Interviewer: The target is a SnoaL-like domain-containing protein from Actinomycetes.

Its sequence: MSAGEQTPEELETLLEDAVLLGDAMAVARLFEPGGLLVDDGAARQLRGRAEIQQAAVWRRGYLGEPRRVLQAGDIALLLGPGVVNVVHRDADGTWRYAICVVAEANSD

The starting nanobody, numbered sequentially along the chain: EVQLVESGGGLVQAGGSLRLSCAASGSLSSIRVMGWYRQAPGKQRVVVASITRHGSIKYSNSVKGRFTISRDNAKNTVYLQMNSLKPEDTAVYYCWLLDDYWTEYWGQGTQVTVSS

Every structure and every effect on binding discussed here is computed, not measured.

What happens with R32S+S56G+W102I?

Designer: It scores about level with the starting design, which remains the incumbent. The binder gives up Arg32's salt bridge to target Glu16, Ser56's hydrogen bond to target Asp17, and Trp102's packing against target Leu20, Arg60 and Leu63. Meanwhile, binder Tyr101 in CDR3 comes in to hydrogen-bond with Glu16 and lie against Leu20, which may offset those losses.

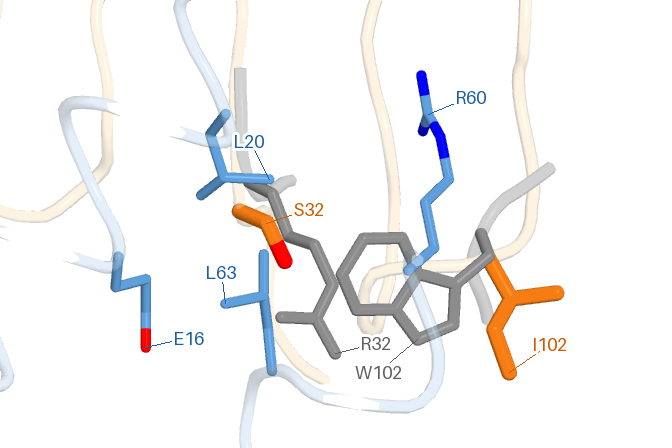
W102I and R32S with target Glu16, Leu20, Arg60 and Leu63; old side chains are gray, new ones orange and target residues blue. In every panel, a dashed line is a polar contact in that particular model; only those that persist from model to model count as bonds in the text.

Interviewer: What about R53N+H54S, in CDR2?

Designer: That is a large predicted loss. In the incumbent, binder Arg53 forms a salt bridge with target Glu16, while His54 rests against target Thr13 and hydrogen-bonds to Asp17. The variant has no reliable placement on the target. Shorter, neutral side chains plausibly serve this acidic helix poorly, though their effects cannot be separated here.

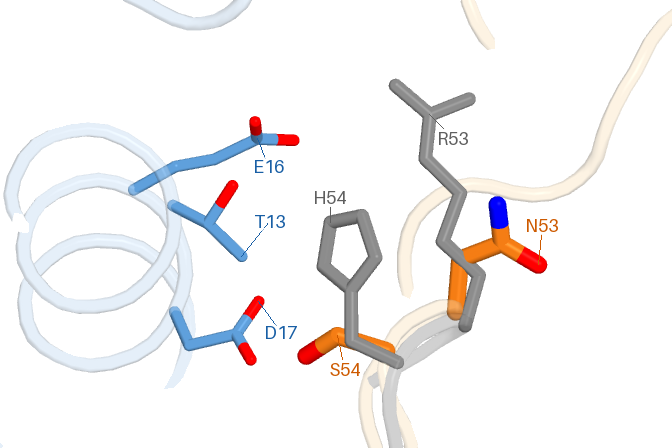
H54S and R53N overlaid on the earlier design's pose, with target Thr13, Glu16 and Asp17.

Interviewer: How does V33I fare?

Designer: It scores above the incumbent and replaces it. Binder Val33, in CDR1, only grazes target Leu20, whereas isoleucine settles against it. The extra methylene probably fills a small hydrophobic gap while preserving valine's branched shape near the backbone.

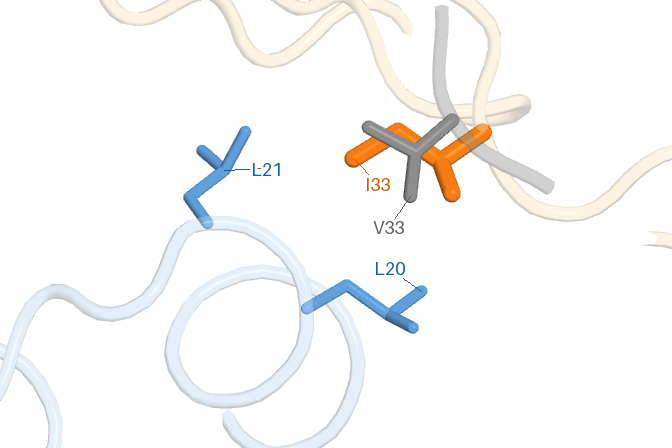
V33I beside target Leu20 and Leu21.

Interviewer: With Ile33 in place, what does T52Y+H54Y+S56G do?

Designer: It scores far below the incumbent. Binder Thr52, His54 and Ser56 all hydrogen-bond to target Asp17, and this variant replaces them together. Its pose is uncertain, but I suspect that bulky tyrosines cannot reproduce that close arrangement, and glycine has no side chain to offer.

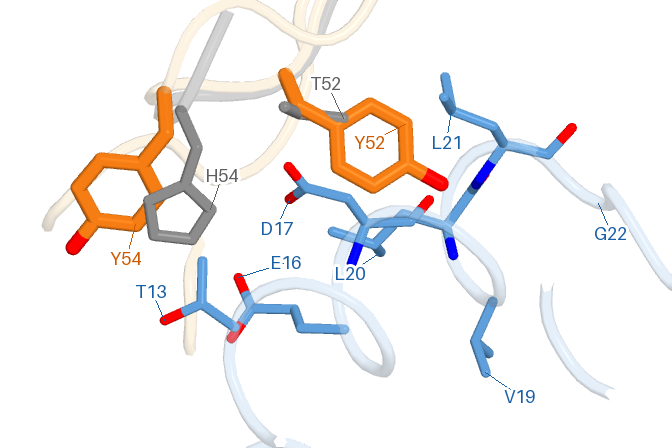
H54Y and T52Y superimposed on the earlier pose, near target Thr13, Asp17, Leu20 and Leu21.

Interviewer: And H54P+I57L?

Designer: The pair is computed to be strongly unfavorable, with no dependable pose. Binder Ile57 only skims target Leu21, so my suspicion falls more on His54. Proline cannot donate its hydrogen bond to target Asp17 and may also bend CDR2, although neither substitution is seen alone.

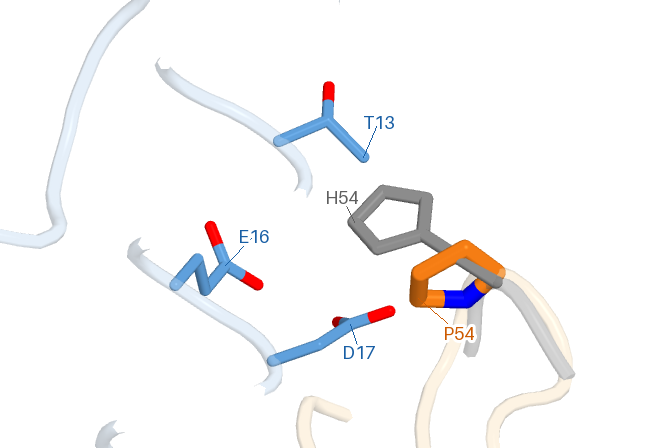
H54P laid onto the earlier pose, with target Thr13, Glu16 and Asp17.

Interviewer: Where does S50K+Y101Q land?

Designer: It brings a predicted gain and becomes the incumbent. Binder Ser50 hardly reaches target Leu21. Lysine lays its long aliphatic stem against that leucine and hydrogen-bonds to the backbone of target Leu20. Binder position 101 has no persistent contact as either tyrosine or glutamine here. The contacts point toward Lys50, but the gain belongs to the pair.

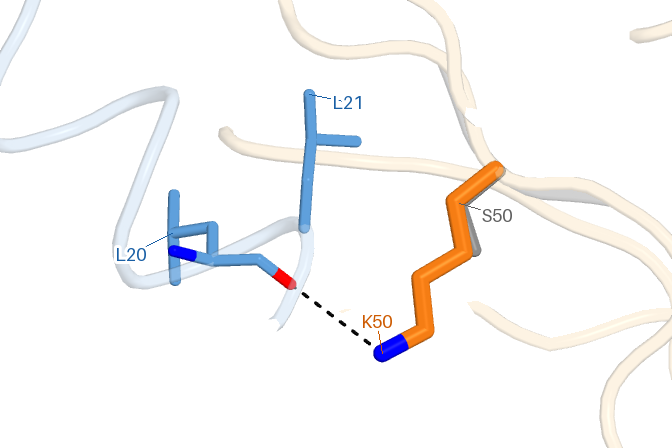
S50K next to target Leu20 and Leu21.

Interviewer: What comes of L28I+K50N+S56R?

Designer: This variant scores above the incumbent, and all three substitutions carry forward. Binder Ser56 already hydrogen-bonds to target Asp17, but arginine forms a salt bridge there, hydrogen-bonds to target Thr13 and lies along Leu14. Binder Asn50 gives up lysine's backbone bond and only brushes target Leu21, while position 28 stays off the interface. Arginine's charge and reach plausibly outweigh what is lost at 50, though that remains an inference.

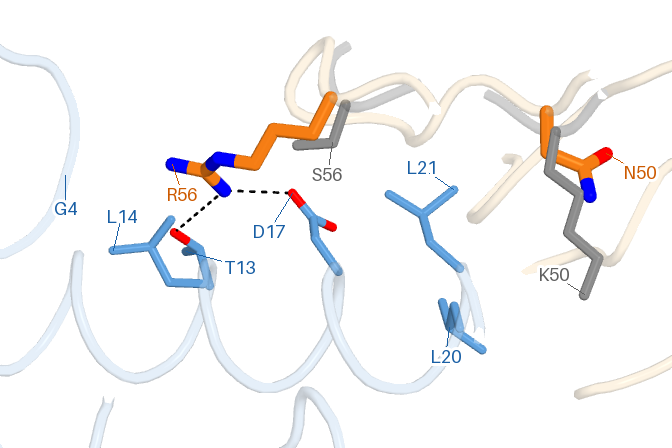
S56R and K50N with target Thr13, Leu14, Asp17, Leu20 and Leu21.

Interviewer: What is the effect of T52P alone?

Designer: A large predicted loss. Binder Thr52 hydrogen-bonds to target Asp17 and nestles against both Asp17 and Leu21, which suits a small side chain that is part polar and part hydrophobic. Proline lacks the hydroxyl and constrains the backbone. Either could explain why the variant finds no convincing pose.

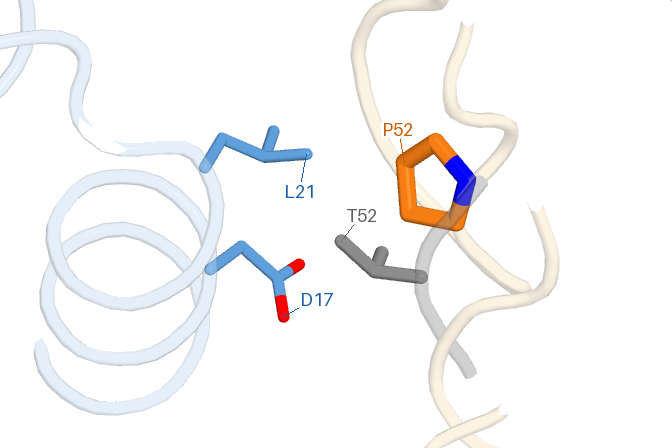
T52P beside target Asp17 and Leu21.

Interviewer: How about T52A+R56S+K58I?

Designer: It falls far below the incumbent. Binder Ala52 keeps its packing but cannot hydrogen-bond to target Asp17. Ser56 does bond to Asp17, yet lacks arginine's salt bridge and its reach to target Thr13 and Leu14. Ile58 still meets target Leu21 but loses lysine's bond to the Gly22 backbone. New hydrogen bonds from the CDR2 backbone to Asp17 apparently do not compensate.

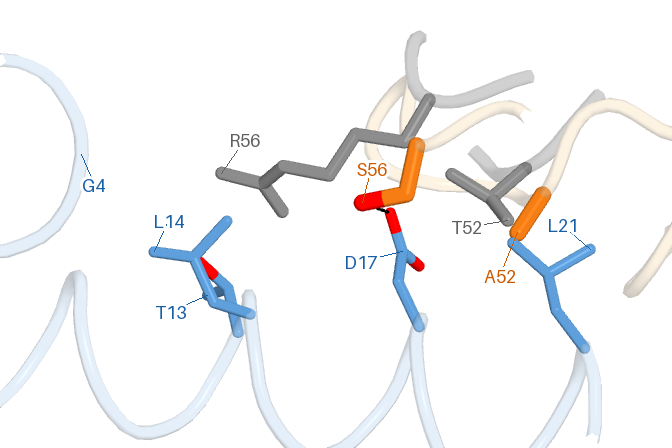
R56S and T52A with target Thr13, Leu14, Asp17 and Leu21.

Interviewer: What does R53N+L98P give?

Designer: It is computed to be highly unfavorable. Binder Asn53 loses the salt bridge to target Glu16, and Pro98 in CDR3 loses leucine's faint touch on target Leu20. Other binder contacts go too: Arg56 with target Thr13, Lys58 with Gly22, and Trp102 with Leu63. Binder Thr52 now reaches Leu20, so the whole nanobody may sit a little differently.

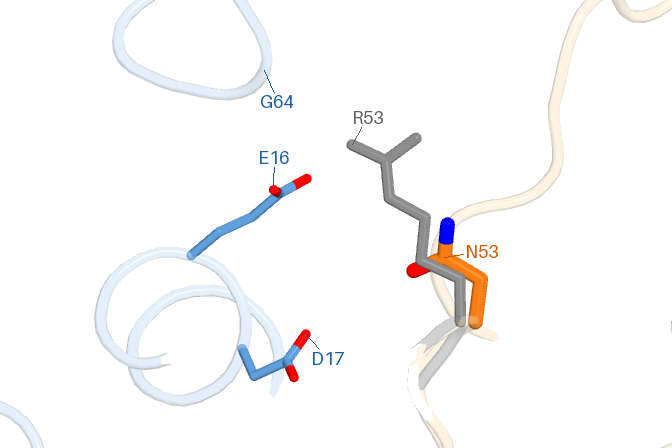
R53N near target Glu16, Asp17 and Gly64.

Interviewer: And R53S by itself?

Designer: That scores below the incumbent. Serine makes no lasting contact where binder Arg53 pairs with target Glu16, and binder Arg56 also loses its hydrogen bond to target Thr13. This isolates a contribution from Arg53, probably through its long, positively charged side chain, which may also steady the rest of the loop.

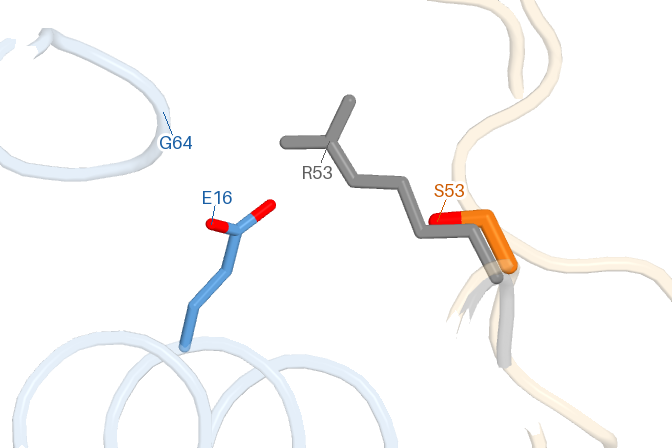
R53S with target Glu16 and Gly64.

Interviewer: How does R32K+H54N compare?

Designer: It is a large predicted loss. Binder Lys32 retains the salt bridge to target Glu16 and adds packing against Leu20, while Asn54 keeps histidine's contacts with target Thr13 and Asp17. Those local contacts do not explain the drop. The visible losses lie elsewhere, in the hydrogen bonds from binder Arg56 to target Thr13 and from binder Lys58 to target Gly22. Chemically similar replacements may still disturb the fit.

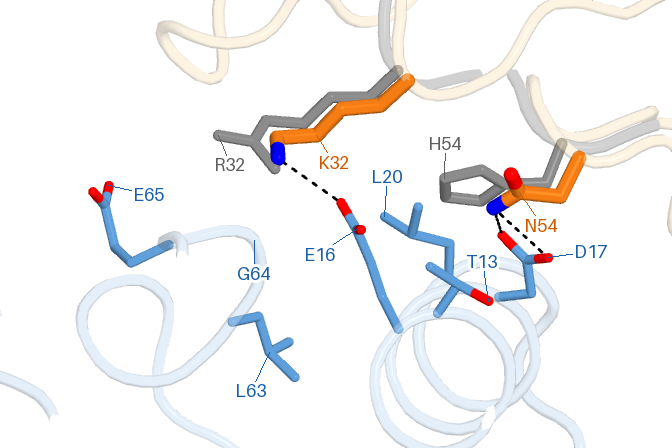
R32K and H54N with target Thr13, Glu16, Asp17, Leu20 and Leu63.

Interviewer: What happens with I33Y+L98N?

Designer: The variant scores well below the incumbent. Binder Tyr33 touches target Leu20 and Leu21 and hydrogen-bonds to the Leu20 backbone, and binder Arg32 gains a bond to the target Leu63 backbone. However, Asn98 loses its slight contact with Leu20, and binder Arg56 and Lys58 lose their bonds to target Thr13 and Gly22. The larger ring may displace CDR2, or the change at 98 may unsettle CDR3.

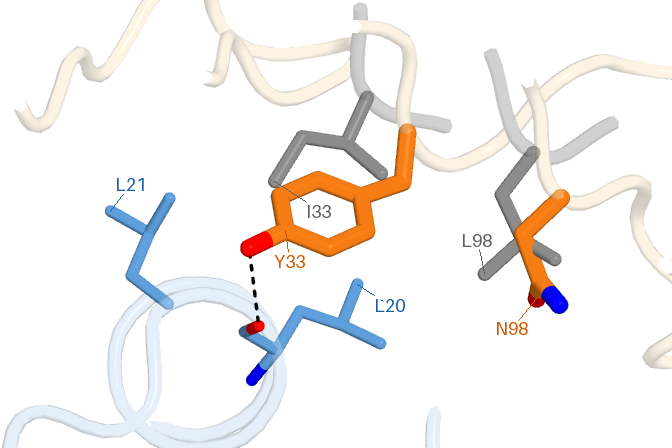
I33Y and L98N beside target Leu20 and Leu21.

Interviewer: What about T52I+H54F+R56G?

Designer: The predicted loss is large, and the binder cannot be placed with confidence. Isoleucine and phenylalanine supply hydrophobic bulk, glycine supplies no side chain, and none can donate a side-chain hydrogen bond to target Asp17. Covering a carboxylate while removing its polar partners is generally costly, which is a likely reason here.

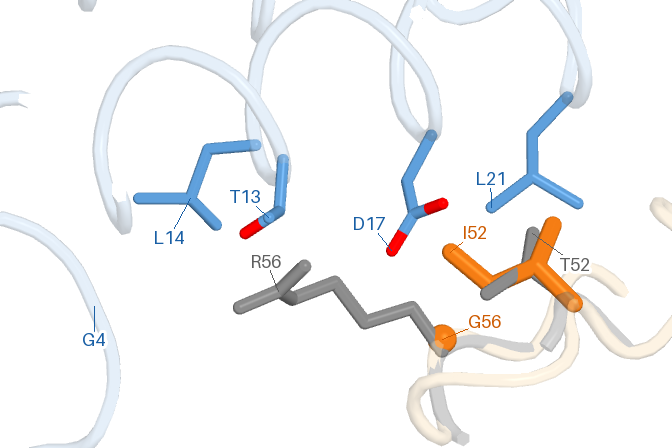
R56G and T52I overlaid on the earlier pose, with target Thr13, Leu14, Asp17 and Leu21.

Interviewer: Where does R53Q+I57H fall?

Designer: Below the incumbent. Binder Gln53 is fairly long and polar but uncharged, and it only grazes target Glu16 where arginine forms a salt bridge. Binder His57 skims target Leu21 much as isoleucine does. Together with R53S, this suggests that polarity alone cannot stand in for Arg53.

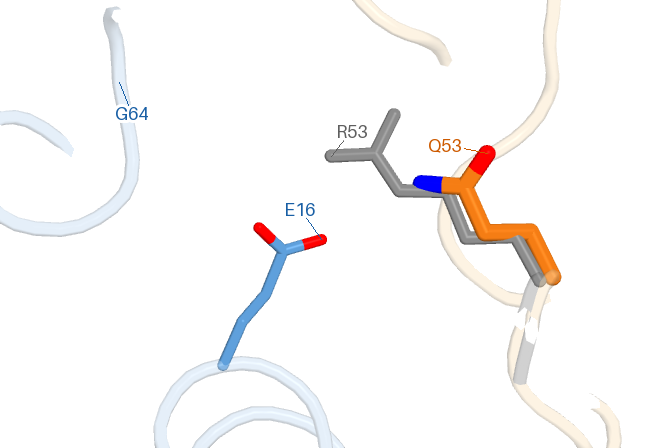
R53Q near target Glu16 and Gly64.

Interviewer: What does T52R do?

Designer: It is computed to be strongly unfavorable, and no trustworthy pose emerges. A positive charge might seem to suit target Asp17, but binder Thr52 sits snugly against that residue and Leu21. Arginine probably has no room there, so a complementary charge seems useful only where the side chain fits.

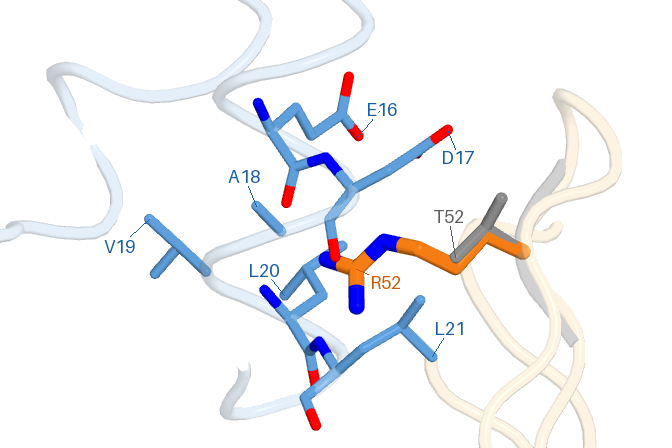
T52R superimposed on the earlier pose, with target Glu16, Asp17, Leu20 and Leu21.

Interviewer: And I33F+R53H?

Designer: That scores far below the incumbent, with the pose left unresolved. Phenylalanine puts a rigid ring where binder Ile33 fits against target Leu20. Histidine is shorter than Arg53 and mostly neutral, making it a doubtful partner for target Glu16. Both could contribute.

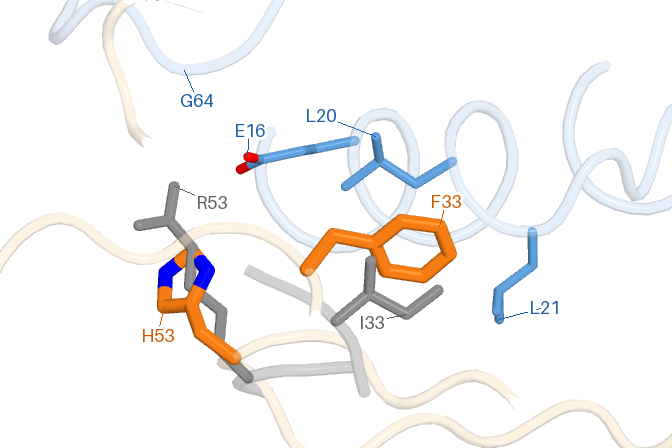
I33F and R53H laid onto the earlier pose, with target Glu16, Leu20 and Leu21.

Interviewer: How does H54G+R56D fare?

Designer: It brings a large predicted loss. Glycine removes the binder side chain that meets target Thr13 and Asp17, and aspartate puts a negative charge where binder Arg56 pairs with Asp17. Repulsion is a reasonable guess, though no pose is firm enough to show it.

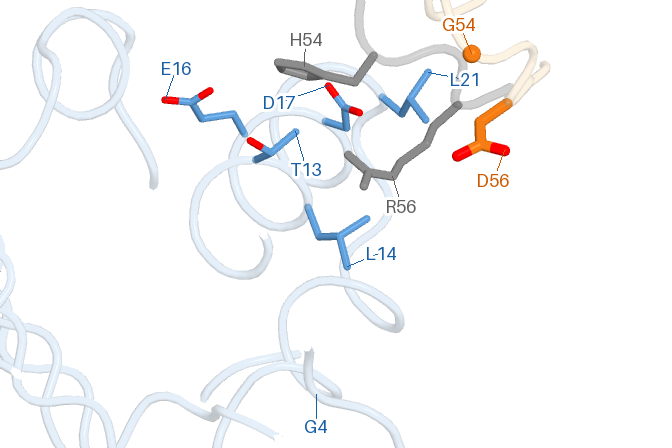
R56D and H54G overlaid on the earlier pose, with target Thr13, Leu14, Glu16 and Asp17.

Interviewer: What comes of I33L+T52S+R53N?

Designer: It lands far below the incumbent and has no reliable pose. Leucine changes the branching that faces target Leu20. Serine keeps binder Thr52's hydroxyl but drops its methyl, and asparagine removes the charge opposite target Glu16. Since Arg53 matters even alone, this cannot tell us whether the two milder substitutions are tolerable.

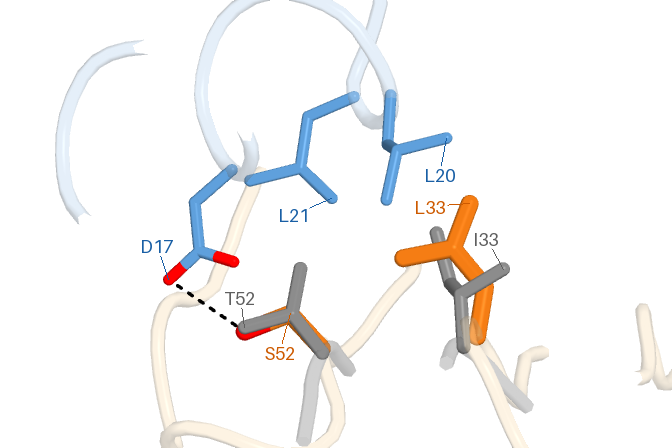
T52S and I33L superimposed on the earlier pose, with target Asp17, Leu20 and Leu21.

Interviewer: Which design is best overall?

Designer: The one that emerges from L28I+K50N+S56R. Relative to the start it carries L28I+V33I+S50N+S56R+Y101Q, scores far above it, and has a confidently predicted interface.

Its sequence: EVQLVESGGGLVQAGGSLRLSCAASGSISSIRIMGWYRQAPGKQRVVVANITRHGRIKYSNSVKGRFTISRDNAKNTVYLQMNSLKPEDTAVYYCWLLDDQWTEYWGQGTQVTVSS

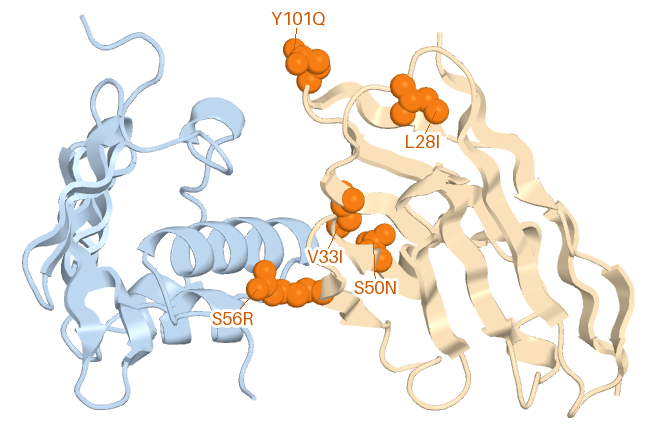
The final complex, with the target pale blue, the binder pale orange and the side chains that differ from the start as orange spheres.

Interviewer: So what does this target want from a binder?

Designer: The predictions favor positive charges and hydrogen-bond donors, mostly from CDR2, facing the target helix that carries Glu16 and Asp17. For Asp17, that means a compact threonine at binder position 52, histidine at 54, and arginine at 56, which also reaches target Thr13 and Leu14. For Glu16, it means Arg53 and Arg32, with firmer evidence for Arg53.

Next to that acidic patch, target Leu20 and Leu21 appear to want closely fitted hydrophobic contact. Binder Ile33 covers Leu20, while Lys58 lies against Leu21 and bonds to the target Gly22 backbone. Binder Trp102 covers target Arg60 and Leu63, although one variant holds level without it.

The predictions argue against proline or arginine at binder position 52 and against neutral replacements for Arg53. Aromatic rings at 33 or 52, replacements for His54 and an acid at 56 also look unpromising, though they appear only in combinations. Above all, avoid adding a local contact at the expense of CDR2's network with the target.